The target is a DNA-binding PadR family transcriptional regulator from Actinomycetes.

Target sequence: MGGGPRMTIPTRLVLEALVGASDRELYGVEIGELATLRSGTVHPILARLEGVGWLTSRWEEIDPQVEGRPPRRYYRLTAEGAVAARAALARAHRPAVAWLRPQVGET

Starting antibody Fv, numbered sequentially along each chain: VH: EVKLQQSGAELVKPGASVKLSCTASGFTLTRYNMHWVKQRPGQGLEWIGRIYPRNGFTKYDPKFQGKATITVDMYSNIAYLRLTSLTSEDTAVYYCGRGYPYLGIDLWGAGTTVTVSS VL: DIELTQSPSSVPVTLGESVSISCRSSTSSGSLLLALALYWFLQRPGQSPQLLIYYASERESGVSDRFSGSGSGTDFTLRISRVEAGDFGVYYCLQDTLRPITFGSGTKLEIK

All structures and binding effects described here are computed, and none is measured.

The first step puts proline in place of VH Arg54, in CDR-H2. Predicted affinity for the target improves. The arginine lies against target Leu34 and hydrogen bonds to its backbone, whereas proline only grazes it. Nearby, VH Tyr52 gains contact with target Ala21, and VH Phe57 leaves target Leu26. Since the substituted residue itself touches less, the benefit may come from proline restricting the loop to a useful shape. This variant becomes the incumbent, the best design so far and the base for the next step.

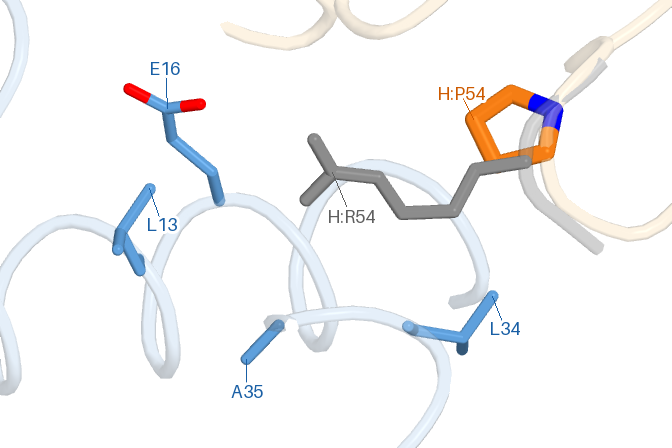
Proline in place of VH Arg54 near target Glu16 and Leu34, with the old side chain gray, the new one orange and target residues blue. These views use one predicted model apiece and draw its polar contacts as dashes; the text goes by what most predictions agree on, which may be fewer bonds.

Given tyrosine in place of VH Phe57, the variant is expected to bind about as well as the incumbent. The ring stays on target Arg24 but trades Asp23 for Ala21, and its new hydroxyl finds no partner. As the pose shifts, VL Tyr54 and VL Glu60 reach target Arg94, the latter through a salt bridge, while VH Tyr52 loses Ala21. Gains and losses seem to cancel, and Phe57 stays.

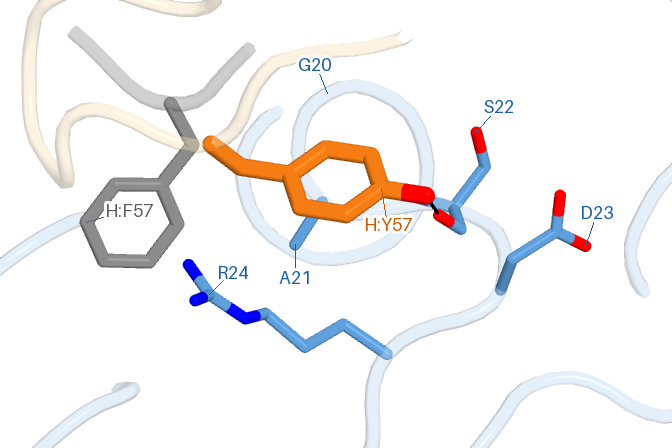
Tyrosine in place of VH Phe57, beside target Ala21, Asp23 and Arg24.

Modelling suggests that phenylalanine in place of VH Tyr52 hinders recognition of the target. Tyrosine covers Gly20 and Ala21 at the end of a target helix, where small residues let a ring come close. Phenylalanine keeps only Gly20, and VL Leu32 also loses target Val83. The missing hydroxyl has no evident hydrogen bond to the target, so it may instead add reach or help position the ring. Tyr52 is retained.

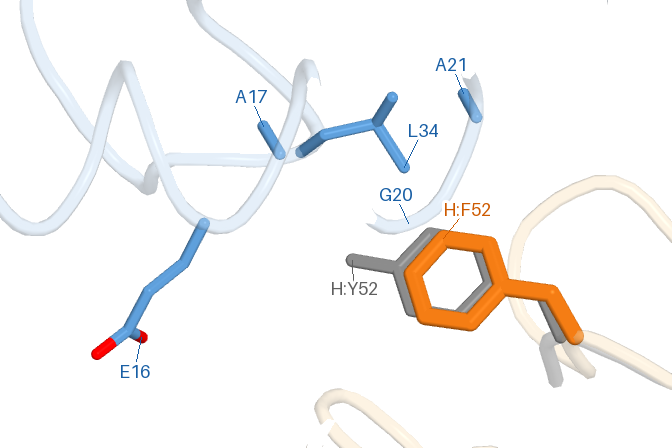
Phenylalanine in place of VH Tyr52, with target Gly20 and Ala21 among the surrounding residues.

Next comes isoleucine in place of VH Asn55, and computed affinity rises. Asparagine touches only target Leu34. Isoleucine keeps that contact, extends to Ala21 and Arg24, and hydrogen bonds to Arg24 through its own backbone. VH Phe57 also picks up target Ser22, although VL Leu32 loses Val83. A branched hydrocarbon plausibly suits this patch better than an amide, since alanine, leucine and the stem of arginine all offer nonpolar surface. Ile55 joins Pro54 in the incumbent.

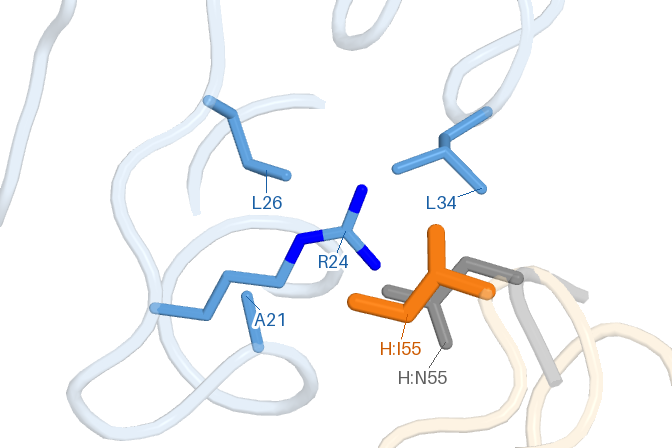
Isoleucine in place of VH Asn55, among target Ala21, Arg24, Leu26 and Leu34.

With glutamine in place of VH Lys59, the variant is predicted to match the incumbent. Here the lysine only brushes Ser22 and Asp23 in the target loop, while glutamine hydrogen bonds to Ser22. Such a bond may do little more than replace one to water, and the charge that could attract Asp23 is gone. Lys59 stays.

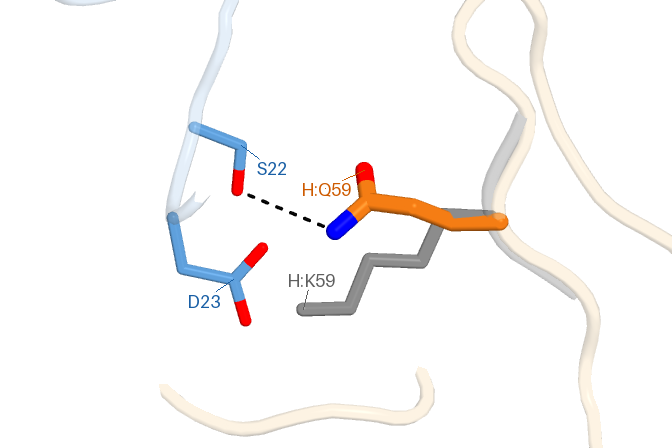
Glutamine in place of VH Lys59, next to target Ser22 and Asp23.

The model suggests that phenylalanine in place of VH Tyr100, together with arginine in place of VH Tyr102, severely hinders recognition. Both sit in CDR-H3. Phe100 still rests on target His93, as the tyrosine does. Tyr102, however, spans target Glu16, Arg86, Leu89, Ala90 and His93, and arginine keeps only faint contact with Arg86 and His93. The pose shifts, and VH Leu103 leaves His93. Exchanging a broad ring for a flexible positive charge near Arg86 is the likelier cause, but the pair does not separate the effects. Both tyrosines remain.

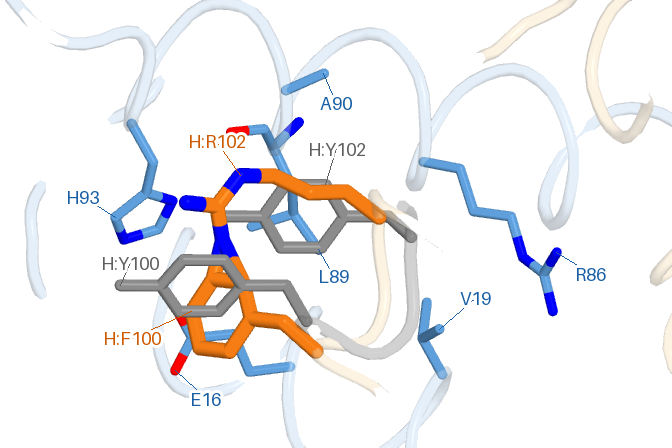
Phenylalanine in place of VH Tyr100 and arginine in place of VH Tyr102, with target Glu16, Arg86, Leu89, Ala90 and His93.

The next substitution is alanine in place of VH Gly104, and predicted affinity holds level. Neither residue makes lasting contact with the target. CDR-H3 apparently has room for a methyl group here but gains nothing from it, so the incumbent keeps glycine.

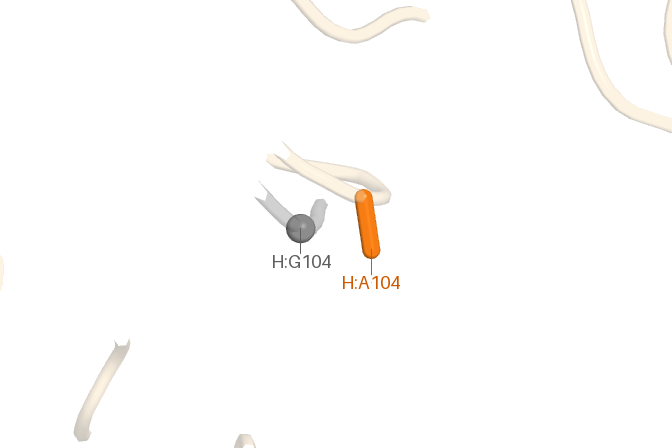
Alanine in place of VH Gly104, with no target residue near enough to be drawn.

Given leucine in place of both VH Tyr52 and VL Tyr55, the variant is expected to fall far short of the incumbent. VH Leu52 touches target Ala21 instead of Gly20. VL Leu55 keeps target Ala90 but loses the tyrosine's packing on Arg86 and its hydrogen bond to that residue's backbone, which a leucine side chain cannot supply. In the shifted pose VH Ile55 leaves target Ala21 and Arg24, and a new salt bridge from VH Arg50 to target Asp23 does not compensate. Either substitution could be responsible, and neither is kept.

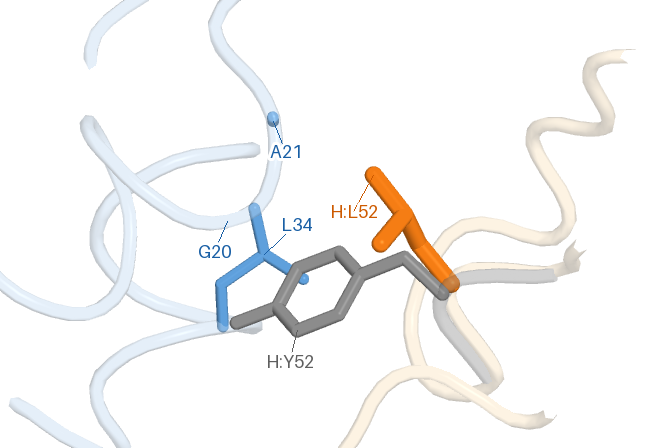
Leucine in place of VH Tyr52 near target Gly20, Ala21 and Leu34, with the earlier binder superimposed on the new pose.

Calculation suggests that tyrosine in place of VH Asn33, in CDR-H1, enhances recognition. Asparagine scarcely reaches target Gly20. With a shift in pose, tyrosine packs against that glycine and hydrogen bonds to the backbone of target Val19 and Gly20. Carbonyls at the end of a helix often lack partners within it, and glycine leaves the backbone exposed, so a long aromatic residue with a hydroxyl tip is a plausible fit. The incumbent now carries Tyr33, Pro54 and Ile55 in VH.

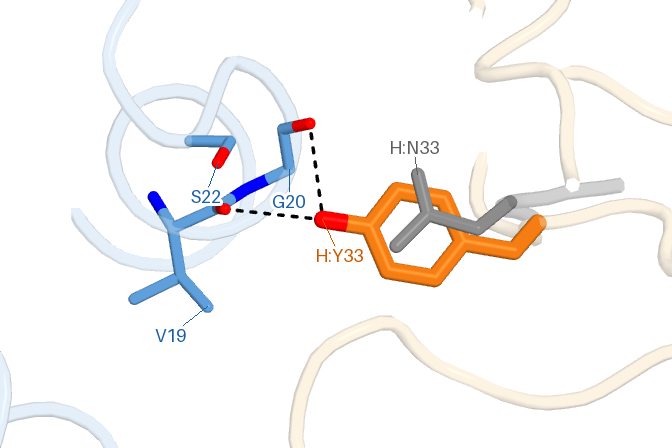
Tyrosine in place of VH Asn33, beside target Val19, Gly20 and Ser22.

This step puts proline in place of VL Tyr39, and modelled affinity drops sharply. The tyrosine hydrogen bonds to target Arg86, while proline has no steady target contact. The pose changes: VH Tyr33 loses its bond to target Gly20, VH Tyr52 leaves Ala21, and VH Arg50 ends up near the like charge of Arg86. Proline lacks a backbone NH and may distort the end of CDR-L1, which could explain such widespread effects. Tyr39 stays.

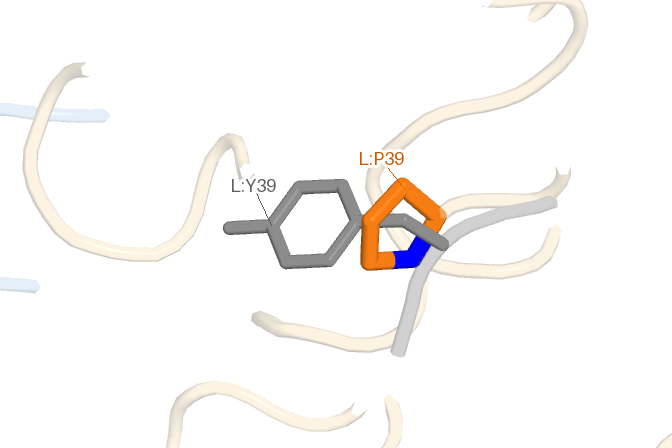
Proline in place of VL Tyr39, with the earlier binder superimposed on the new pose and no target residue near enough to be drawn.

With phenylalanine in place of VL Leu32, predicted binding is about equal to the incumbent's. Leucine lies against Val83 and Arg86 on a target helix, and phenylalanine touches only Val83. The larger side chain adds no contact, and losing Arg86 has no evident cost, which suggests that this CDR-L1 position contributes little. The incumbent is unchanged.

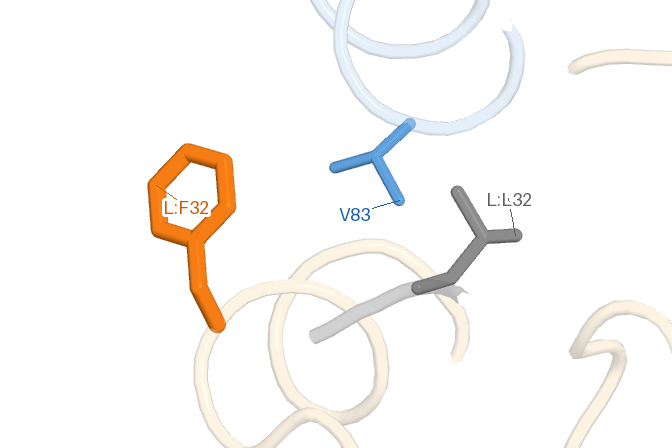
Phenylalanine in place of VL Leu32 beside target Val83, with the earlier binder superimposed on the new pose.

The model suggests that leucine in place of VH Tyr52, combined with tyrosine in place of VH Arg98, greatly hinders recognition. Leu52 moves off target Gly20 and Ala21 and onto Leu34. Arg98 has no steady target contact, whereas Tyr98 meets target Trp99 in a shifted pose. Meanwhile VH Tyr33 loses its bond to target Val19, and VH Ile55 loses Ala21 and its bond to Arg24. Arg98 may support the base of CDR-H3, so the blame cannot be assigned, although every variant lacking Tyr52 so far is predicted to bind less well. Both substitutions are dropped.

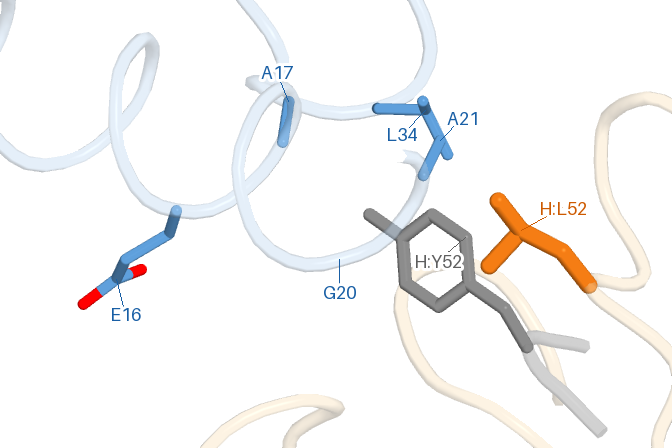
Leucine in place of VH Tyr52, with target Gly20, Ala21 and Leu34 among the surrounding residues.

Next come tyrosine in place of VH Phe57 and serine in place of VL Leu32. Computed affinity improves. Phe57 lies on target Ala21, Ser22 and Arg24; after a shift in pose, Tyr57 packs against Asp23 and Arg24 and hydrogen bonds to Asp23. Ser32 gives up the leucine's contacts with target Val83 and Arg86. Pairing a hydroxyl with aspartate is an attractive explanation, but Tyr57 alone made no predicted difference earlier, before Ile55 and Tyr33 were present. The gain could reflect that new setting, the serine, or both. Both substitutions enter the incumbent.

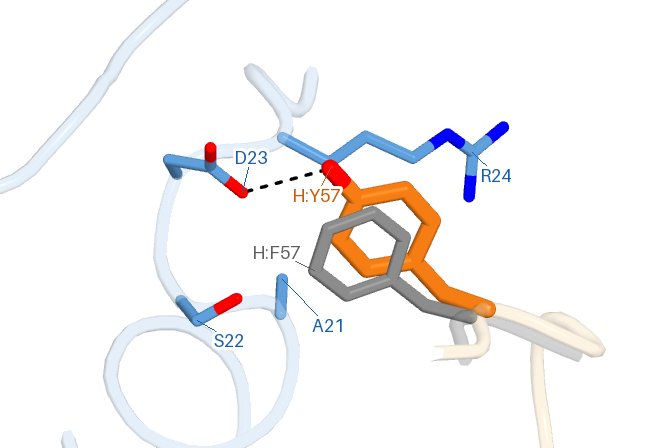
Tyrosine in place of VH Phe57 near target Ser22, Asp23 and Arg24, with the earlier binder superimposed on the new pose.

Given serine in place of VH Tyr100, the variant is expected to bind far less well than the incumbent. Tyrosine rests on target His93, which serine does not reach. The pose shifts, VH Tyr57 loses its packing on target Asp23, and the salt bridge from VL Asp96 to target Arg86 breaks. Keeping a hydroxyl is evidently not enough, and the ring probably helps hold the whole Fv in position. Tyr100 is retained.

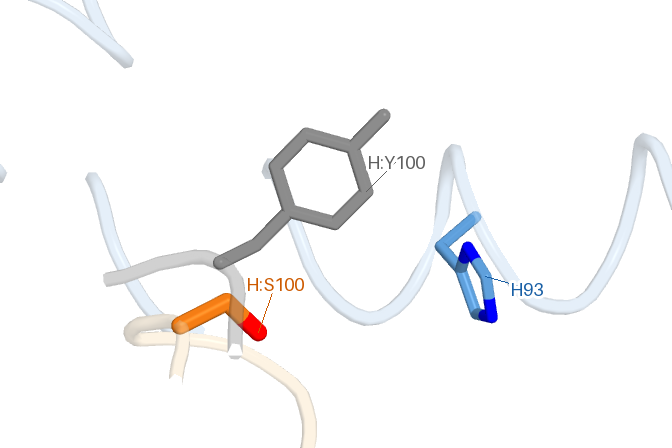
Serine in place of VH Tyr100, next to target His93.

Modelling suggests that asparagine in place of VH Tyr33, with phenylalanine in place of VH Tyr57, hinders recognition. Both restore starting residues. Asn33 loses the hold on target Val19 and Gly20, and Phe57 touches Ser22 and Arg24 without bonding to Asp23. VH Tyr102 also loses a hydrogen bond to target Glu16, and new polar contacts with target Ser22 and Arg94 do not compensate. This agrees with the earlier predicted benefit of Tyr33 but does not isolate Tyr57. Both tyrosines stay.

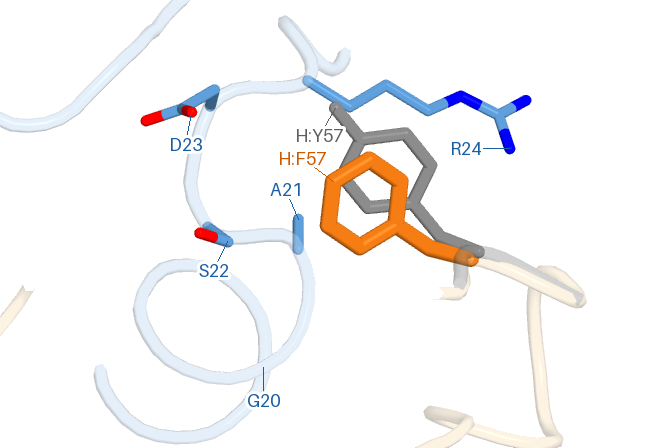
Phenylalanine in place of VH Tyr57, beside target Ser22, Asp23 and Arg24.

The best design overall carries VH Tyr33, Pro54, Ile55 and Tyr57 with VL Ser32. It is predicted to bind far better than the starting antibody, and its interface is modelled with confidence.

Final sequence: VH: EVKLQQSGAELVKPGASVKLSCTASGFTLTRYYMHWVKQRPGQGLEWIGRIYPPIGYTKYDPKFQGKATITVDMYSNIAYLRLTSLTSEDTAVYYCGRGYPYLGIDLWGAGTTVTVSS VL: DIELTQSPSSVPVTLGESVSISCRSSTSSGSSLLALALYWFLQRPGQSPQLLIYYASERESGVSDRFSGSGSGTDFTLRISRVEAGDFGVYYCLQDTLRPITFGSGTKLEIK

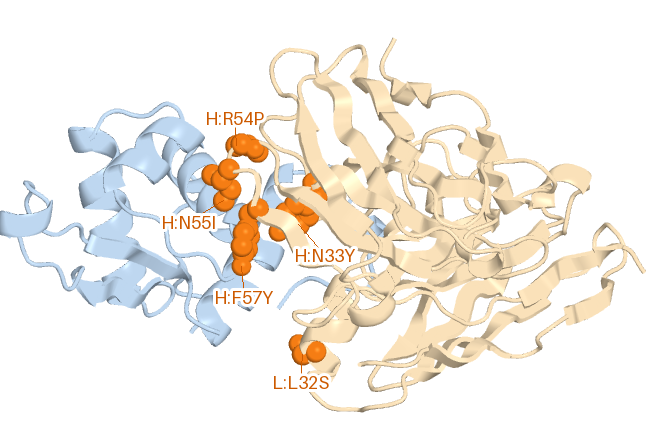
The whole final complex, with the target pale blue, the binder pale orange and side chains that differ from the start as orange spheres.

For this target, the predictions favor tyrosines at VH 33 and 52 over the exposed helix end from Val19 to Ala21, with Tyr33 bonding to the backbone. Beside them, they favor proline at VH 54 and a branched nonpolar residue at VH 55, against target Ala21, Arg24 and Leu34. Tyrosine at VH 57 can bond to target Asp23, though its predicted benefit appears only in combination.

Along the target helix from Arg86 to His93, they favor keeping the rings of VH Tyr100, VH Tyr102 and VL Tyr55, with the clearest evidence for Tyr100. Salt bridges complete the modelled interface: VH Arg31 with target Glu16, VH Lys59 with Asp23, VL Asp96 with Arg86, and VL Glu60 with Arg94. VH 59, VH 104 and VL 32 appear to tolerate the alternatives tried. The predictions argue against replacing VH Tyr52, shrinking VH Tyr100 or putting proline at VL 39, and, less certainly because they come paired, against arginine at VH 102, tyrosine at VH 98 and leucine at VL 55.